Changing a minibinder against 60S ribosomal protein L18a

The target is 60S ribosomal protein L18a: MPAIHQYQVVGRKAPTESDPNPPAFRMKLFAPNEVLAKSRFWYFLHQMKKMKKTTGEILCLNELREKNKRIVKNYGVWIRYNSRSGTHNMYKEYRDVTLCGAVEQMYAELAGRHRARPRSIQIMRTAILAAKDCKKPNTLQYHDSAIKFPLSHRVPRPANKNQRTVFKASRPTTFRN

The starting binder is: SYEDMSTKELTEKFEEYVELKGLNKEVVQKVLNNEELEGEEFEKAHEYFEDAMEAFLEYLEEQ

Predicted structure:
């Protein structure tokens, strides 16, 4: 759907005479735009019971950009997902050229398997993984030197159409997660 | 496309979309204006806002 961007948002409860220096909260979020990034910031703070949105102010909002969009990386994503039956913690691994692309794969997978909306998924941590640190079967397949044919994994693609290559027709199309 | 749009422009066009589609303008404004909301009302307002924004972004892609 819409392209996702990563934002760093800092906000706090609005200062009052009785509390002139309330604590600030910092969160890294994924959203299509700044408007949704702000809304998700307050929503997740409310979900974690750290603050009501009642008198909050945004101190800072910045877009974080991928440093190198030309190499495929292994991303680990730690997720807290709220369903009607409870709260679930999950760890997922994705191969992609950007963290935002990896997160898009994660949202599509959870929407399909758990009917989870982005608002019910909180990303607790992300990391770029070395091959030795990958733990999931779909990622580990790329490490096995005995594999003799293309893996049935989604071909990682840039989140931005300007970074797509002219060789799209040569990419394996059997990858689905 | 809408990716080049400033936050102010995007918000203005979203508000126009809300009016055009007859969506709940009051709920949308409560979220945009950081109004006081609690518990279930807070969650429902933000869920509504997110659904409306997603529909709006799809609408913009079709334009």
């Amino acid at each position: 759907m819409p392209a996702i961007h990563q934002y760093q948002v800092v906000g706090r409860k609005a200062p009052t005479e009785s509390d002139p220096n309330p604590p600030a909260f910092r969160m890294k979020l994924f959203a299509p735009n700044e408007v949704l990034a702000k809304s998700r910031f307050w929503y997740f703070l409310h979900q974690m019971k750290k603050m009501k949105k009642t008198t909050g102010e945004i101190l800072c909002l910045n877009e974080l950009r991928e440093k190198n969009k030309r190499i495929v990386k292994n991303y680990g994503v730690w997720i807290r997902y709220n369903s009607r039956s409870g709260t679930h913690n999950m760890y997922k691994e994705y191969r992609d050229v950007t963290l935002c692309g990896a997160v898009e794969q994660m949202y599509a997978e959870l929407a399909g398997r758990h009917r989870a909306r982005p608002r019910s998924i909180q990303i607790m941590r992300t990391a770029i993984l070395a091959a030795k640190d990958c733990k999931k079967p779909n990622t580990l397949q790329y490490h096995d030197s005995a594999i003799k044919f293309p893996l049935s994994h989604r071909v990682p693609r840039p989140a931005n159409k300007n970074q797509r290559t002219v060789f799209k027709a040569s990419r394996p199309t059997t990858f689905r997660n | 496309s809408y990716e080049d749009m400033s936050t102010k422009e995007l918000t203005e066009k979203f508000e126009e979309y809300v009016e055009l589609k007859g969506l709940n303008k009051e709920v949308v404004q409560k979220v945009l204006n950081n109004e006081e909301l609690e518990g279930e009302e807070f969650e429902k307002a933000h869920e509504y806002f997110e659904d409306a924004m997603e529909a709006f972004l799809e609408y913009l892609e079709e334009q």

Every structure and binding outcome here is a computational prediction, not a measurement.

When introduced into this binder, N to S at position 34 and E to D at position 36 are predicted to impair binding. In this loop, binder N34 hydrogen bonds to the backbone of target G56, whereas S34 only grazes target T54. Binder D36 adds hydrogen bonds to target T54 and T55, but helix 3 loses some packing on target L36 and R119. The starting binder remains the parent sequence, the best design so far, on which the next step builds.

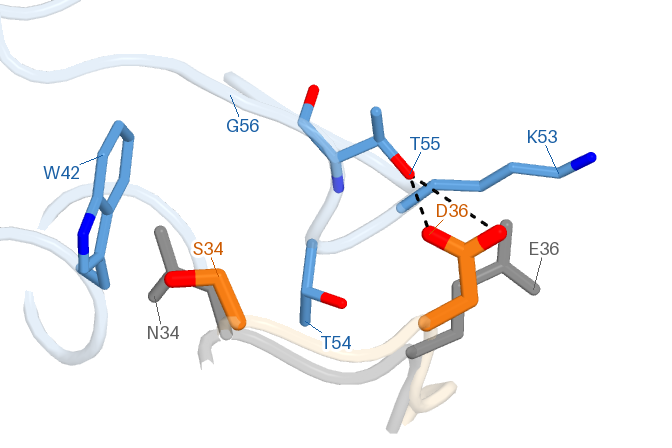
N to S at 34 and E to D at 36, old side chains gray and new ones orange, with target T54, T55 and G56 in blue. Throughout, dashed lines are the polar contacts of just the one model drawn; the text follows the consensus of the predictions, so the two can differ.

Assuming the binder acquires L to R at position 37 and F to Y at position 42, the complex is expected to be far less stable. Binder L37, in the loop, has no consistent partner, while F42 in helix 3 rests against target W42, Y43 and H46. The variant cannot be placed reliably on the target, so there are no new contacts to explain the result. Both changes are dropped.

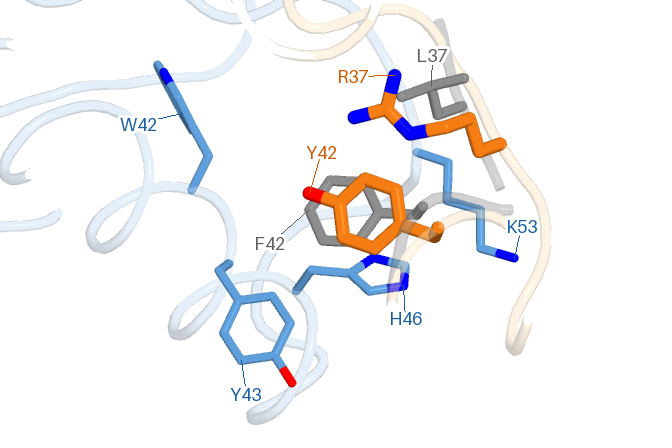
L to R at 37 and F to Y at 42, with target W42, Y43, H46 and K53.

Changing Y to K at position 2 and E to Y at position 54 helps predicted binding. Binder position 2 loses only a faint contact with target P2. In helix 3, position 54 trades a salt bridge with target R117 for packing against target P2, P32, L36 and P118. An aromatic ring plausibly suits this nonpolar, proline-rich patch. The variant becomes the parent sequence.

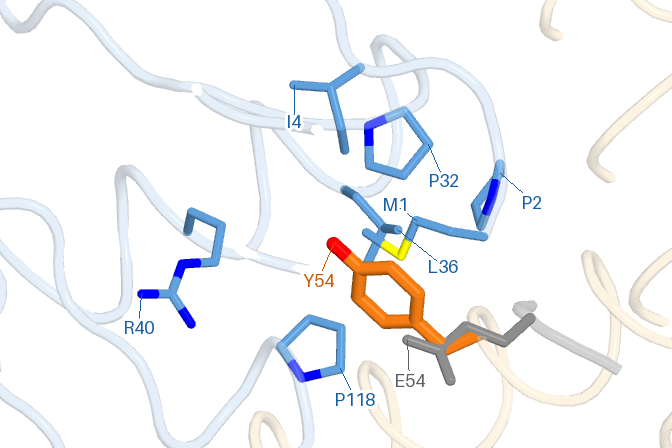
E to Y at 54, with target P2, P32, L36 and P118.

The next step, K back to Y at position 2 with E to D at position 36, leaves predicted affinity about as it is. Binder Y2 merely brushes the target, and D36 stays against target K53, exchanging a backbone hydrogen bond to T54 for packing on T55. The neutral reversal suggests that binder Y54 drives the previous gain. The parent sequence stands.

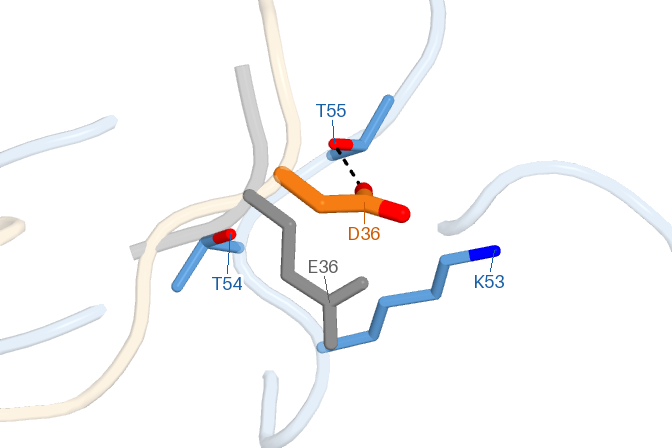
E to D at 36, with target K53, T54 and T55.

Built from the parent sequence, a variant with G to L at position 39 and E to W at position 47 is the weaker binder in the model. Binder L39 adds loop packing on target H46. In helix 3, W47 still meets target R119 but gives up the glutamate's salt bridge to it and hydrogen bond to target Y43. These polar losses may outweigh the added packing, and neither change is kept.

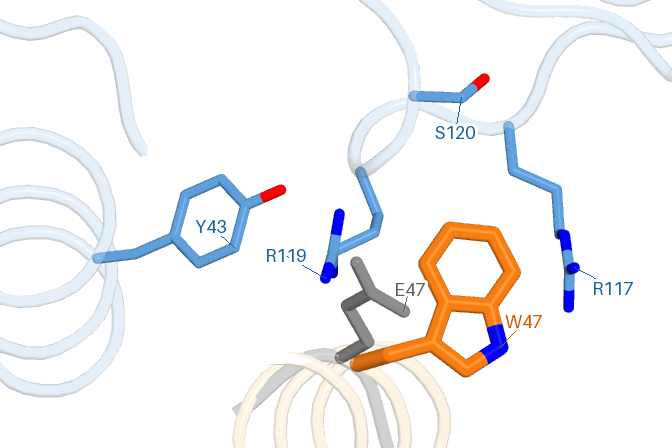
E to W at 47, with target Y43, R117 and R119.

For F to L at position 49 and Y to N at position 54, computed binding is much lower. Binder F49 in helix 3 lies against target V35 and S39, which leucine hardly reaches. Binder N54 leaves the proline patch and only skims target L36, and the whole binder shifts. The smaller side chains probably remove packing that holds the helix in place. Both are discarded.

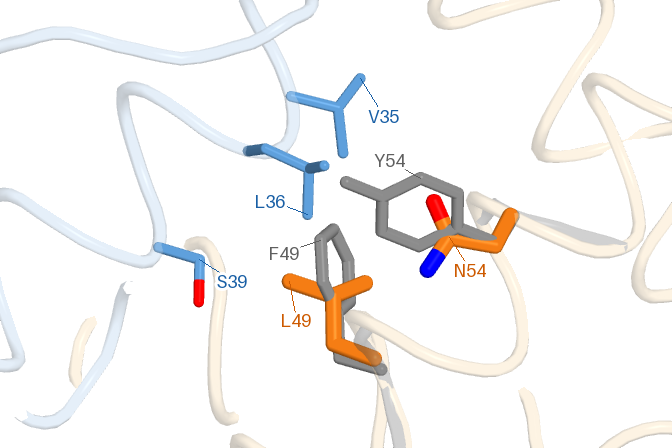
F to L at 49 and Y to N at 54, with the old binder laid onto the new pose beside target V35, L36 and S39.

Introducing N to E at position 34 and E to D at position 36 has essentially no effect on predicted binding. In this parent sequence, binder N34 makes only glancing contacts around target W42 and T54, as does E34, while D36 stays against target T54. There seems to be little to lose, and the parent sequence is retained.

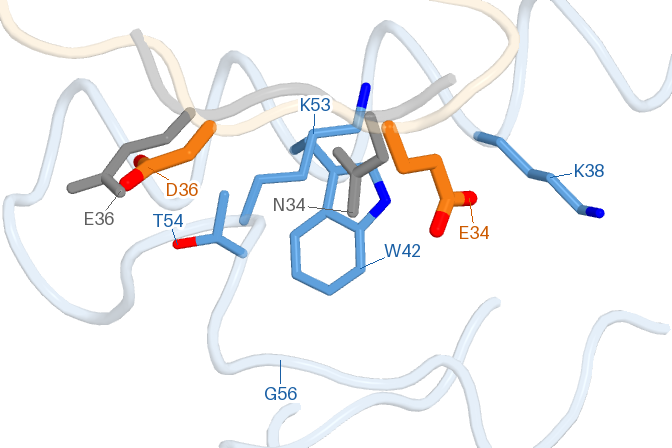
N to E at 34 and E to D at 36, with target K38, W42 and T54.

If the binder acquires L to F at position 10 and L to A at position 57, the modelled complex is about as stable as before. In helix 1, binder F10 keeps the contact with target N33 and adds V35. In helix 3, A57 still meets target P2 and P32 despite its smaller size. Gains and losses elsewhere may cancel, and neither change is carried forward.

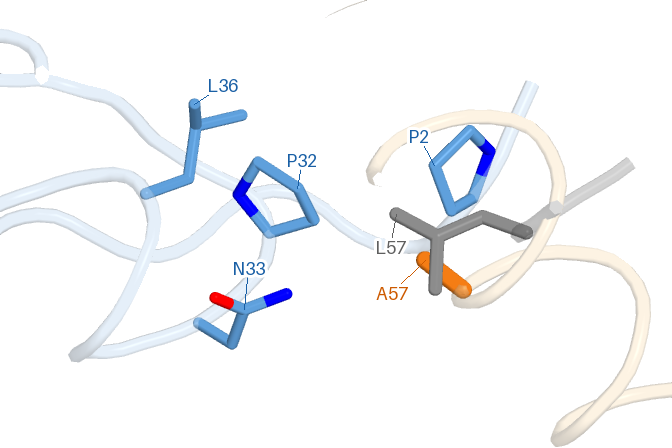
L to A at 57, with target P2, P32, N33 and L36.

Changing L to Y at position 10 and F to Y at position 42 hurts predicted binding badly. Binder Y10 packs against target N33 just as leucine does. Binder Y42 replaces packing on target W42 with a hydrogen bond to its backbone, and binder F49 loses target V35. Both variants containing Y42 fare very poorly, hinting that the hydroxyl fits badly, although neither tests it alone. The pair is rejected.

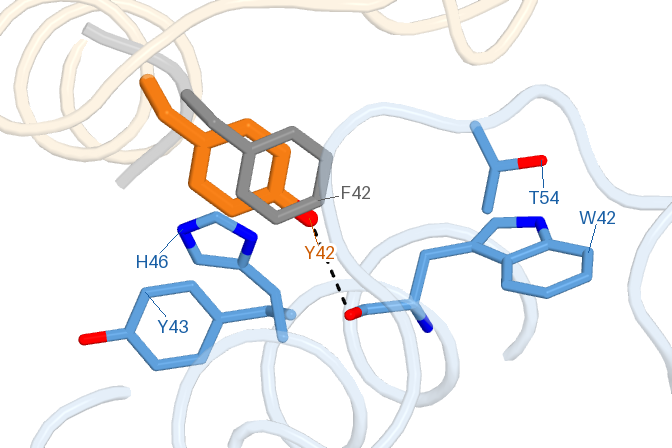
F to Y at 42, with target W42, Y43, H46 and T54.

A single change, L to M at position 37, improves predicted affinity. The binder's leucine grazes target K52 and T54, and methionine grazes K53. Elsewhere, binder H46 gains a hydrogen bond to the backbone of target S39, while binder E50 loses its bond to that serine. These contacts do not clearly explain the gain. M37 joins the parent sequence.

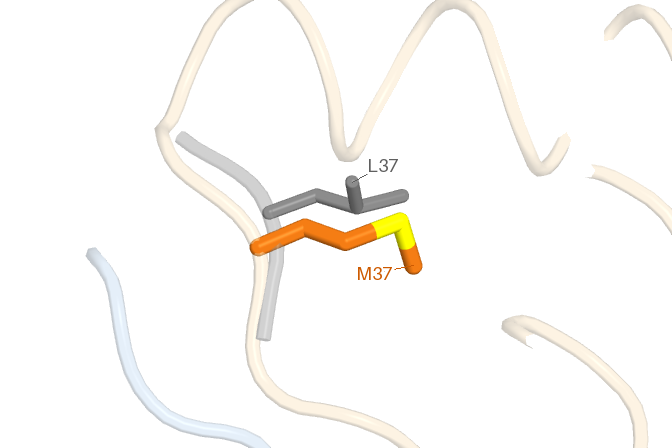
L to M at 37, with no target residue near enough to draw.

The variant with F to L at position 49 and L to S at position 57 is predicted to bind more weakly than this parent sequence. Binder S57 keeps target P2 and P32 and adds a hydrogen bond to N33. Binder L49, however, loses most of the ring's packing on target V35, L36 and S39, which makes it the likelier cause. Neither change stays.

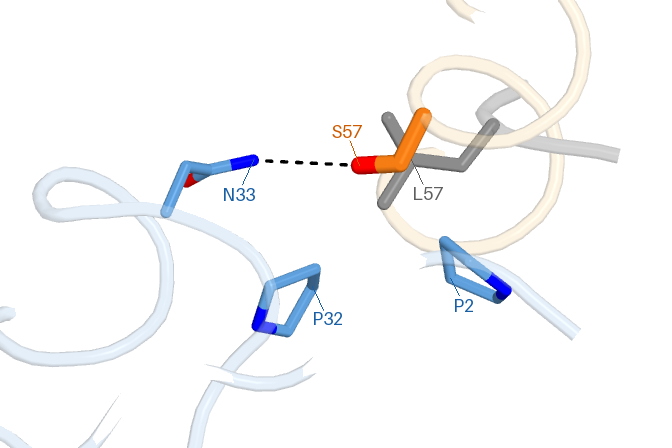
L to S at 57, with target P2, P32 and N33.

For F to M at position 42 and E to Y at position 43, computed binding is roughly steady. Binder M42 preserves the packing on target W42 and H46, so a flexible nonpolar chain can apparently replace the ring. Next along helix 3, the new tyrosine keeps target Y43 and H46 and reaches Q47, but lacks the glutamate's hydrogen bond to target H46. The parent sequence is unchanged.

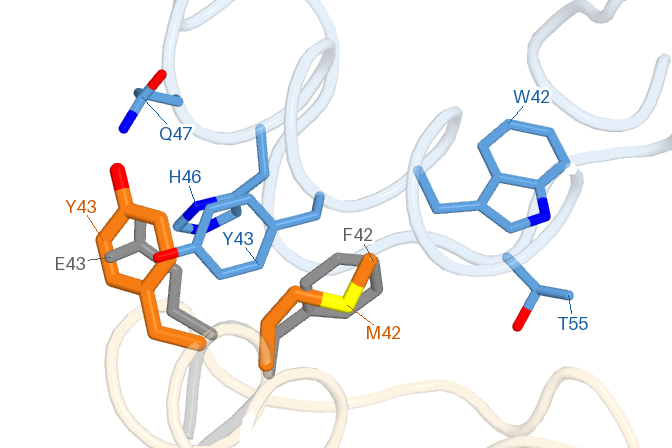
F to M at 42 and E to Y at 43, with target W42, Y43, H46 and Q47.

When introduced together, E to W at position 43 and E to M at position 50 greatly impair modelled binding. Binder W43 adds packing on target Q47. Midway along helix 3, M50 gains target Y43 but gives up a salt bridge with target R40. Binder H46 also loses its bond to the target S39 backbone, and binder Y54 loses target P2, so the helix may sit less well. The cause cannot be assigned to either change, and both are dropped.

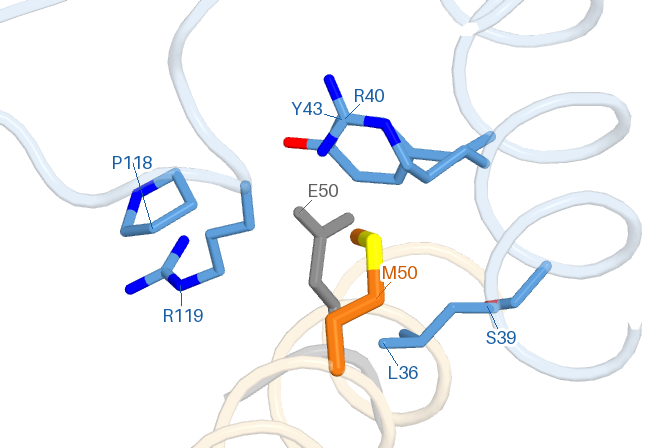
E to M at 50, with target L36, R40, Y43 and R119.

Assuming the binder acquires E to L at position 35 and D to I at position 51, the complex is expected to be less stable. Loop position 35 has no lasting target contact either way. In helix 3, binder D51 forms salt bridges with target R117 and R119, which isoleucine cannot make, and binder E47 loses its bridge to R119 too. These arginines probably favor acidic partners, and the parent sequence stands.

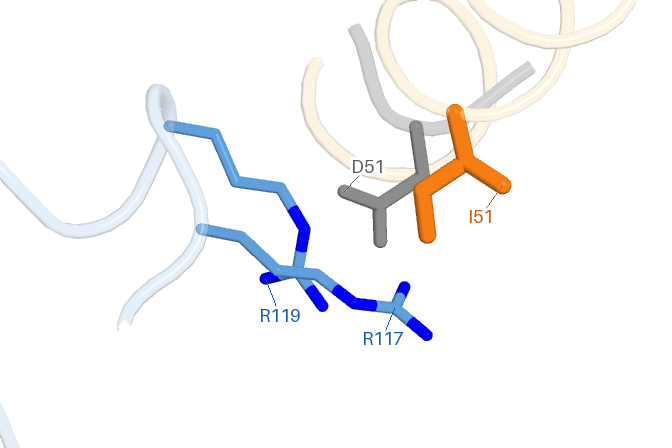
D to I at 51, with target R117 and R119.

Changing E to D at position 36 and H to E at position 46 sharply hurts predicted binding. Binder D36 rests against target K53. In helix 3, binder E46 keeps a hydrogen bond to target S39 but loses the histidine's packing and backbone bond there, and binder E43 lets go of target Y43 and H46. Since D36 appears in neutral variants, position 46 is the likelier cause. Neither change is adopted.

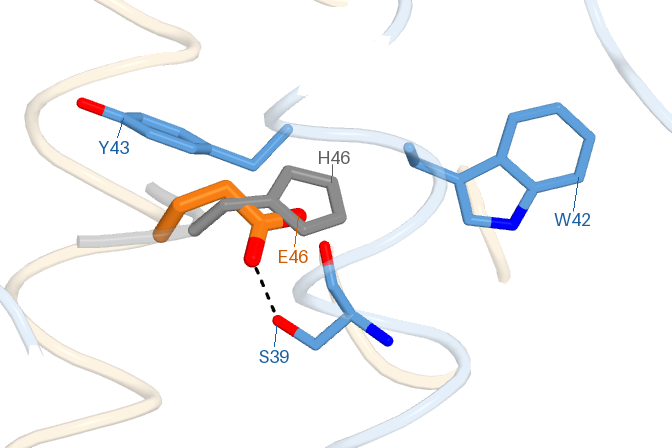
H to E at 46, with target S39, W42 and Y43.

The next step, E to Y at position 43 with E to W at position 50, improves predicted affinity. Binder Y43 extends its packing to target Q47 and adds hydrogen bonds to the backbones of target H46 and Q47. Binder W50 spans target L36, R40, Y43 and R119 and hydrogen bonds to target S39. Like M50, it forfeits the R40 salt bridge, but its broad ring and hydrogen bond may compensate. Binder Y43 is neutral alongside M42, which hints at a role for W50 without isolating it. Both changes are kept.

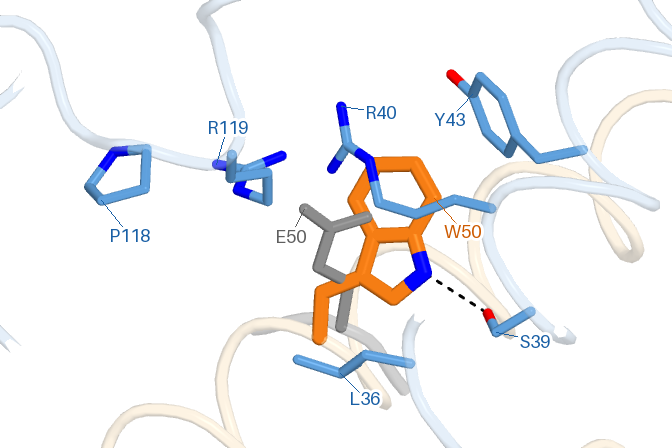
E to W at 50, with target L36, S39, R40, Y43 and R119.

The best design carries K2, M37, Y43, W50 and Y54, and is predicted to bind far better than the starting binder: SKEDMSTKELTEKFEEYVELKGLNKEVVQKVLNNEEMEGEEFYKAHEYFWDAMYAFLEYLEEQ

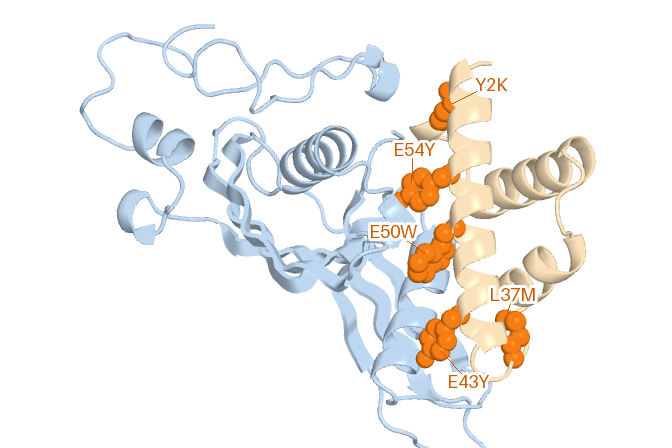
The final complex, with the target pale blue, the binder pale orange and side chains that differ from the start as orange spheres.

Against this target, the predictions favor an interface carried by binder helix 3 and rich in aromatic side chains. Binder Y54 covers target P2, P32, L36 and P118, and binder F49 lies on target V35, L36 and S39. Binder Y43 and W50 are favored as a pair, the first by target H46 and Q47, the second by target R40 and Y43. Binder position 42 suits nonpolar F or M against target W42.

The predictions also favor keeping histidine at binder position 46, facing target S39, and acids at 47 and 51, facing target R119. Methionine helps at loop position 37 for unclear reasons, while binder positions 2, 10, 34, 36 and 57 tolerate some substitutions. Judging from paired changes, the things to avoid in the binder are smaller side chains at 49 and 54, tyrosine at 42, glutamate at 46, nonpolar replacements at 47 and 51, and W43 combined with M50.